Designing a nanobody against an Actinomyces ImmA/IrrE family metallo-endopeptidase

This site on an ImmA/IrrE family metallo-endopeptidase from Actinomyces mixes greasy side chains with histidines, threonines and charged groups. A binder has to cover the hydrophobic surface without leaving polar groups buried and unpartnered.

Target sequence: MRPTMDALLDNAAEQGILVHWVTRMPAGLRGAYHLATRMILLREGMPDRLAVPTLMHELEHARRGDDGHQGGAVEAHINRAVACRLVTPESYRRAEVAVGPHPGALAVELDVARWVVAAYQDMLRVR

Starting nanobody: EVQLVESGGGLVQPGGSLRLSCAASGRTSSIHPMGWFRQAPGQEREFVALIDWDDGRTDYSDSAKGRFTISRDNAKNTVYLQMNSLKPEDTGVYFCAAISIDRGIYFYWGQGTQVTVSS

Computed backbone of the complex, before any changes:
Amino acid sequence: MRPTMDALLDNAAEQGILVHWVTRMPAGLRGAYHLATRMILLREGMPDRLAVPTLMHELEHARRGDDGHQGGAVEAHINRAVACRLVTPESYRRAEVAVGPHPGALAVELDVARWVVAAYQDMLRVR
Amino acid sequence: EVQLVESGGGLVQPGGSLRLSCAASGRTSSIHPMGWFRQAPGQEREFVALIDWDDGRTDYSDSAKGRFTISRDNAKNTVYLQMNSLKPEDTGVYFCAAISIDRGIYFYWGQGTQVTVSS
């Protein structure tokens, strides 16, 4: 069962985490977590299919207690964890049979953000 | 590159009011939200209020809602926190914070101003 935006925001509030929406972010960035303030910044204007996984990603940084810079491996690990909560093996298999393996087509079929599909596919690779 | 100077703290009785000010100087054009955090002795710094520089949207902690009002004066690069119905639980050092969103995300803090609410 996929979390709703409201449920994620309630979860953040229960943990004392402020979620603030901003009109602009550094190029390509959708969200950020700042440990010292326990604040999550989210880019304004994202549809829920993008905002939900973004907030889940930042909440995972908060759960981990990440302080400062994280390497690509940590980011990829978090993205895979988010993807596994939003996409099941059965739903992925059925979608891939229906529309093929391209992340864009799968994202539409599964009703998730494109990067979520990419992260799920990344998890499926051996190693 | 952003300097923040707080003022307006002091000693006040329960139920009283204070108005905090925070003036920003330096490279202020990239400031996006500004706001206030507070820290009581032996506790972690906690969020109080935030105001978005672009559209004026505000956020408040549960403890601040209905009692505190954050506002800004763009011409003076200053944010204000009007604190009403003050309680002993509001005692602490209040820090101004500014978040600059440009090529990166940068957090700036003031030196803090003491607020004491006691009978």
């Amino acid at each position: 069962m996929r979390p709703t935006m409201d449920a994620l925001l309630d979860n953040a509030a229960e943990q004392g985490i402020l979620v603030h929406w901003v009109t602009r972010m550094p190029a390509g960035l959708r969200g950020a977590y700042h440990l010292a303030t326990r604040m999550i910044l989210l880019r304004e204007g994202m549809p829920d299919r993008l905002a939900v996984p973004t907030l889940m990603h930042e909440l995972e940084h908060a759960r981990r207690g990440d302080d400062g810079h994280q390497g690509g491996a940590v980011e990829a690990h978090i993205n895979r964890a988010v993807a596994c909560r939003l996409v099941t093996p059965e739903s992925y298999r059925r979608a891939e049979v229906a529309v093929g393996p391209h992340p864009g087509a799968l994202a539409v079929e599964l009703d998730v953000a494109r990067w979520v599909v990419a992260a799920y596919q990344d998890m499926l690779r051996v190693r | 590159e952003v300097q923040l100077v707080e003022s307006g703290g002091g000693l006040v009785q329960p139920g009283g009011s204070l108005r905090l000010s925070c003036a920003a100087s330096g490279r202020t054009s990239s400031i996006h939200p500004m706001g206030w955090f507070r820290q009581a002795p032996g506790q972690e710094r906690e969020f109080v209020a935030l105001i978005d520089w672009d559209d004026g949207r505000t956020d408040y902690s549960d403890s601040a809602k209905g009692r505190f009002t954050i506002s800004r004066d763009n011409a003076k690069n200053t944010v204000y926190l009007q604190m009403n119905s003050l309680k002993p639980e509001d005692t602490g050092v209040y820090f101004c914070a500014a978040i600059s969103i440009d090529r990166g995300i940068y957090f700036y803090w003031g030196q803090g101003t003491q607020v004491t609410v006691s009978s």

Every structure and effect here comes from a computer model of the interface, not from measurement. Each candidate is built from and compared with the template, the best design so far. Numbering is sequential along each chain and follows no antibody scheme.

1. How would you characterise the effect of D59E on binding? Prediction: Neutral; binding is essentially unaltered. In CDR2, D59 hydrogen-bonds to target H20 and rests against target L18. The longer glutamate keeps the bond and leans on H20 instead, apparently an even trade. The template stays.

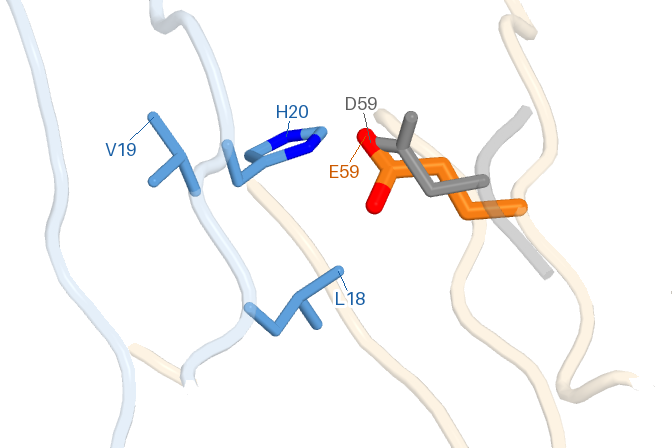
D59E beside target L18, V19 and H20, with the old side chain gray, the new one orange and target residues blue. These views use one predicted model apiece and draw its polar contacts as dashes; the text goes by what most predictions agree on, which may be fewer bonds.

2. Would P33R/D54N/R57S make a stronger or a weaker candidate? Prediction: Weaker, it seems. In the template, P33 of CDR1 lies against target H20. In CDR2, D54 and R57 form salt bridges with target R24 and E44, respectively. The candidate cannot be placed reliably. Losing those charge pairs may hurt, but no single edit can be blamed.

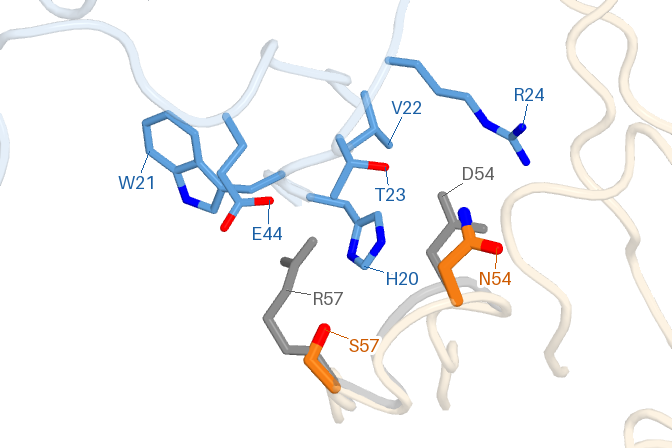
R57S and D54N laid onto the template's pose, near target W21, T23, R24 and E44.

3. After F107T, does the binder attach better than before? Prediction: No, about as before. F107 in CDR3 covers target H34, T37 and M39. Threonine gives up M39 but hydrogen-bonds to H34 through both side chain and backbone, which may offset the lost ring. The template keeps F107.

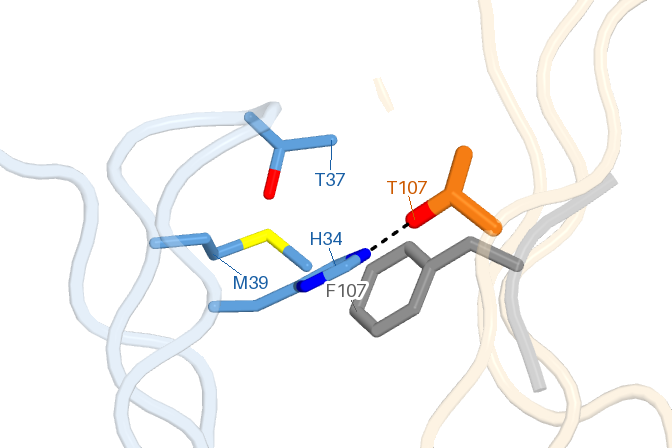
F107T beside target H34, T37 and M39.

4. What effect does S100V have on binding? Prediction: Favourable; binding improves. Neither residue at this CDR3 position touches the target consistently. Elsewhere, binder D52 settles against target H20, and binder F107 leaves target M39. These shifts do not clearly explain the gain, though valine might steady the loop. S100V enters the template.

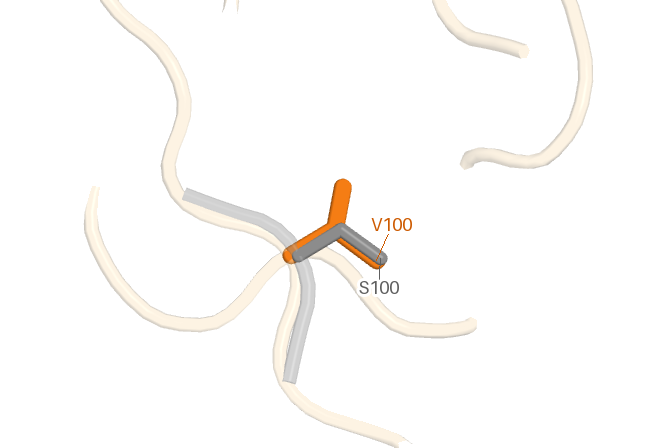
S100V, with no target residue close enough to be drawn.

5. Is D55L/I101L/I105L a stronger or a weaker candidate? Prediction: Weaker, it appears. In the template, D55 sits near the like-charged target E44, while the two CDR3 isoleucines together cover target V22, R24, M25, P26 and L41. No dependable pose emerges for the candidate. Leucine is similarly greasy but branches differently, so shape may matter, although D55L could also be responsible.

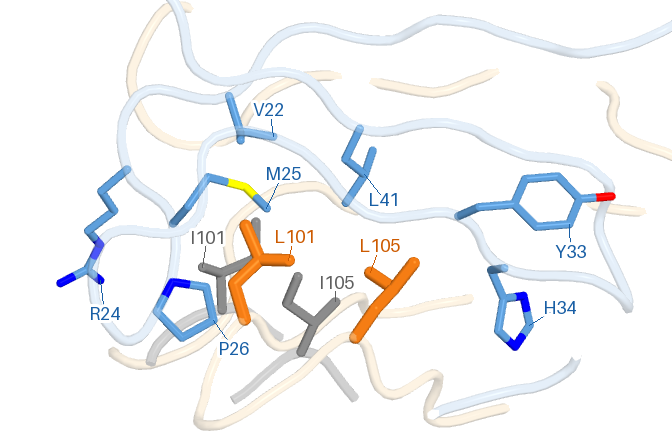
I101L and I105L near target V22, R24, M25, P26 and L41.

6. Can you say whether the binder attaches better after I31T/P33I/I105E? Prediction: No, it attaches far less well. The template's I31, in CDR1, only grazes target R24, P33 meets target H20, and I105 nestles against target M25, P26 and L41. The candidate's placement is uncertain. A charge on that hydrophobic patch is a plausible cost, but is not tested alone.

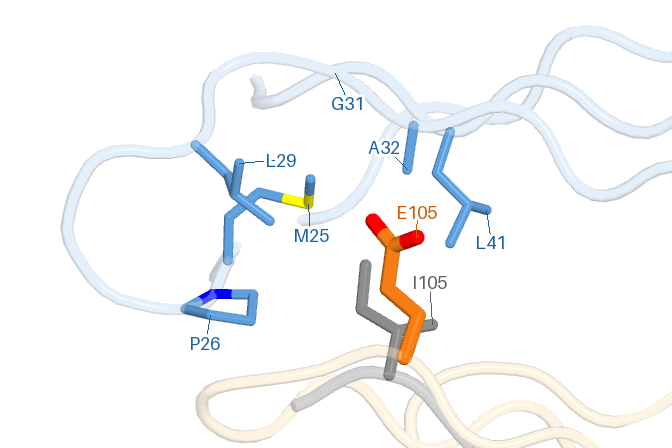
I105E laid onto the template's pose, near target M25, P26 and L41.

7. How does P33D affect binding? Prediction: Favourable; binding improves greatly. Proline merely rests against target H20, whereas aspartate also hydrogen-bonds to it, probably suiting the polar ring better. Binder S30 and I101 gain backbone hydrogen bonds with target R24, and binder F107 regains target M39. These gains seem to outweigh binder D52 and D54 losing their bonds to target H20 and T23, respectively. P33D joins S100V in the template.

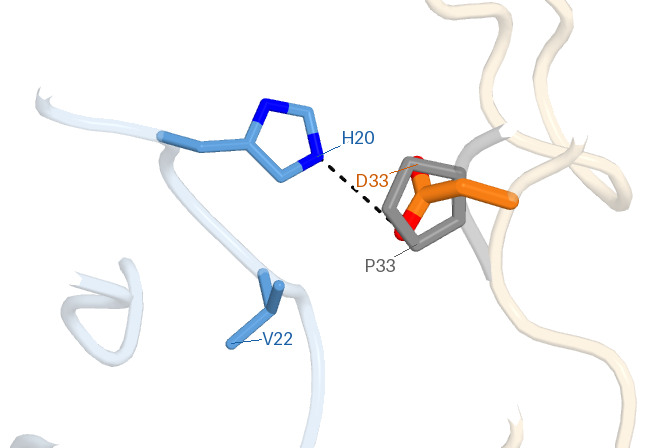
P33D beside target H20 and V22.

8. Would T28I/D55N/D59E be a stronger or a weaker candidate? Prediction: Stronger, it seems. Binder position 28 has no lasting target contact either way, and E59 preserves the bond to target H20. N55 just brushes target T23 and removes a negative charge near target E44, while binder R57 gains a bond to the target W21 backbone. Relieved repulsion may help, but D55N is not isolated. All three edits enter the template.

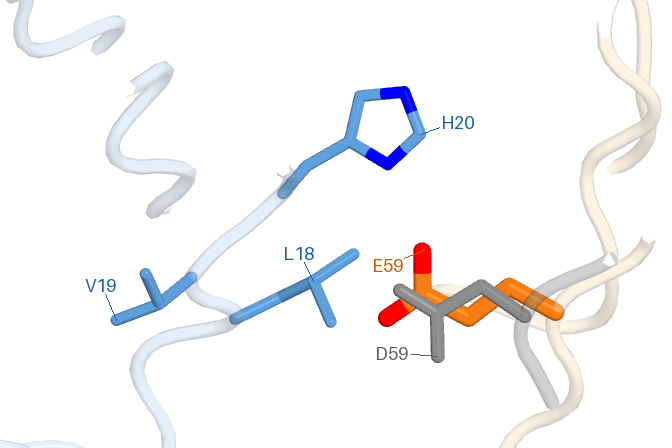
D59E near target L18, V19 and H20.

9. Does the binder attach better after H32W/D33S/F107R? Prediction: No, it attaches much less well. The template's H32, in CDR1, fits against target V22 and R24 and hydrogen-bonds to target T23. The edits enlarge that ring, remove the carboxylate facing target H20 and put a charge where F107 meets target H34, T37 and M39. Any of these could hurt, and there is no trustworthy pose to consult.

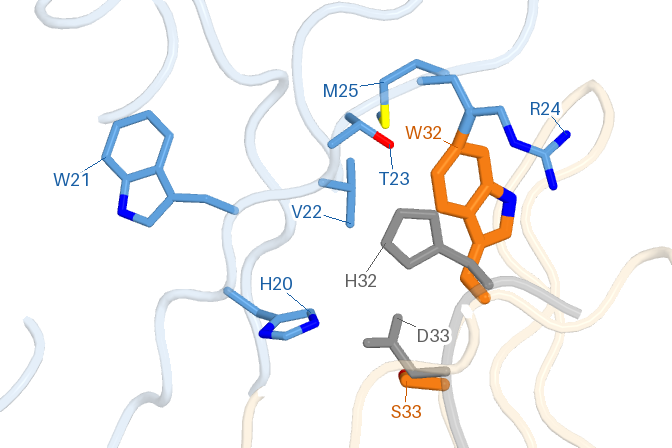
H32W and D33S near target H20, V22, T23 and R24.

10. How would you characterise the effect of D33Q/E59Y/I101E? Prediction: Unfavourable; binding suffers severely. Both acidic partners of target H20 are replaced, as is the isoleucine covering target V22, R24, M25 and P26. The binder adopts a different pose, with Q33 against target H102, Y59 against target P101 and E101 salt-bridged to target R114. These contacts apparently cannot make up for the old ones.

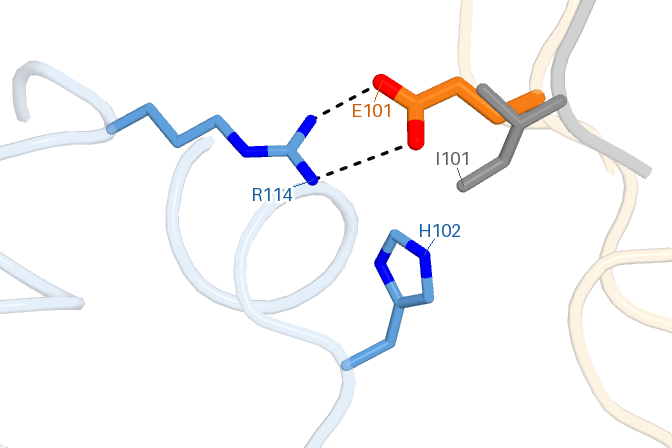
I101E near target H102 and R114, with the old binder laid onto the new pose.

11. Does L50I/G104V/I105L give a stronger or a weaker candidate? Prediction: Much weaker, it seems. Binder position 50, in CDR2, still meets target H20, and position 104, in CDR3, still skims target P26. L105 keeps target P26 and L41 but loses M25. Binder F107 leaves target M39, while binder I99 gains target L41. Poorer packing is possible, but such modest shifts do not fully explain the drop.

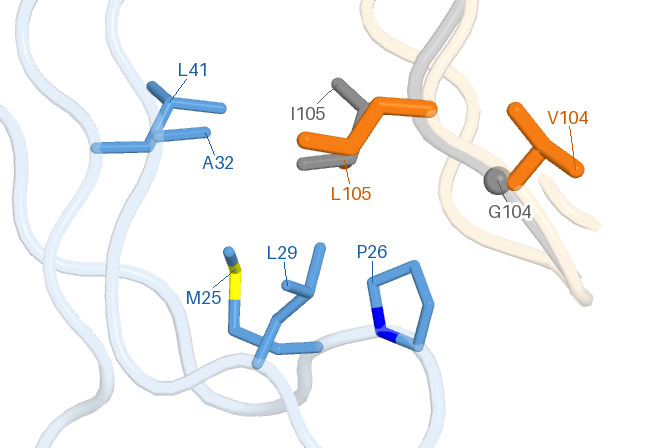
I105L and G104V near target M25, P26 and L41.

12. With L50P, does the binder attach better than before? Prediction: No, it attaches far less well. Proline touches target H20 as leucine does, and the only loss is between binder I101 and target P26, so contacts explain little. Proline lacks a backbone NH and may disturb the strand leading into the CDR2 loop.

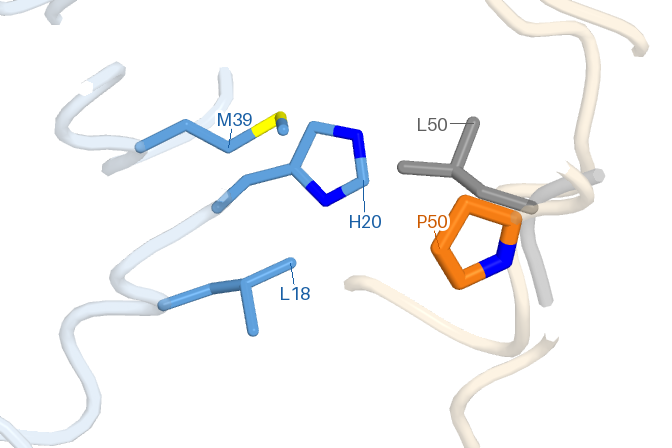
L50P beside target L18, H20 and M39.

13. What is the effect of S30A/H32G/L50V on binding? Prediction: Unfavourable; binding suffers greatly. In the template, S30 makes a backbone bond with target R24, H32 engages target V22, T23 and R24, and L50 meets target H20. The candidate finds no convincing pose. Removing the histidine ring is a likely cost, though the other edits may contribute.

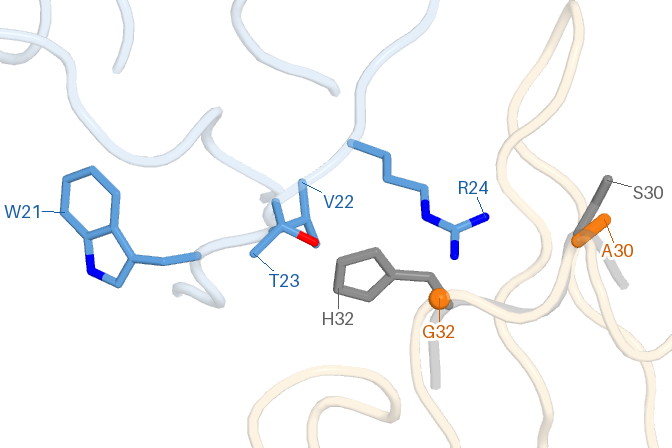
H32G and S30A near target V22, T23 and R24.

14. Would H32N be a stronger or a weaker candidate? Prediction: Far weaker, it appears. Histidine hydrogen-bonds to both the backbone and side chain of target T23, whereas asparagine hardly reaches target V22, T23 or R24. Binder R57 and I101 also lose their bonds to target W21 and R24, respectively. The ring seems to supply a fit that polarity alone cannot.

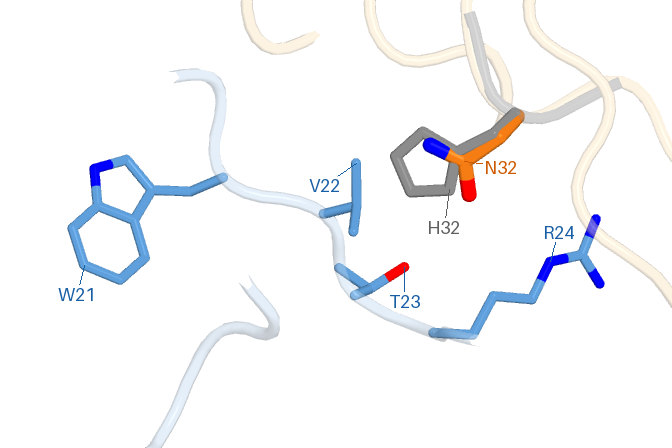
H32N beside target W21, V22, T23 and R24.

15. Can you say whether N55H makes the binder attach better? Prediction: No, about as before. Both residues only brush target T23, suggesting that this peripheral CDR2 position has room for either. The template keeps N55.

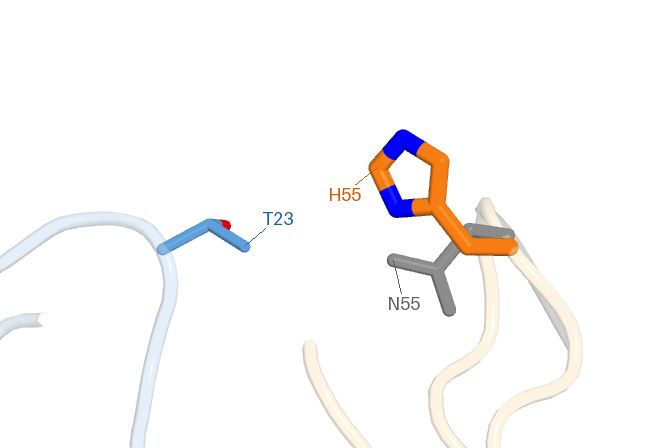
N55H beside target T23.

The best design is candidate 8, which carries T28I/P33D/D55N/D59E/S100V and is predicted to bind far better than the start, with a confidently modelled interface.

Final sequence: EVQLVESGGGLVQPGGSLRLSCAASGRISSIHDMGWFRQAPGQEREFVALIDWDNGRTEYSDSAKGRFTISRDNAKNTVYLQMNSLKPEDTGVYFCAAIVIDRGIYFYWGQGTQVTVSS

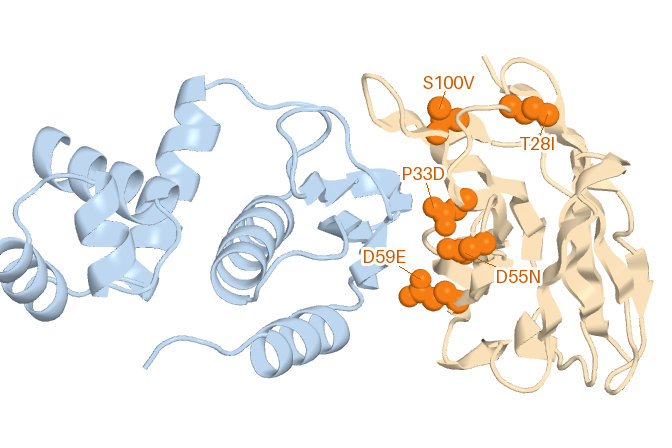
The final complex, with the target pale blue, the binder pale orange and side chains that differ from the start as orange spheres.

The predictions favour a polar centre flanked by hydrophobic contacts. Single edits most clearly support histidine at binder position 32, facing target V22, T23 and R24, and aspartate at 33, bonded to target H20. That target histidine also meets binder L50 and an acid at 59, where aspartate and glutamate fare alike. Near target E44, the favoured design has R57 for a salt bridge and an uncharged polar residue at 55.

In CDR3, the predictions favour isoleucines at 101 and 105 over target M25 and P26, though that evidence comes from combined edits. Valine at 100 helps without steady contact, and 107 accepts phenylalanine or threonine. Framework F37 and W109 cover target T37, and framework F47 covers target L18, but none is tested. The predictions argue against asparagine at 32 and proline at 50 and, less certainly, against other replacements at those positions, losing the aspartate at 33, or charging or reshaping I101 and I105.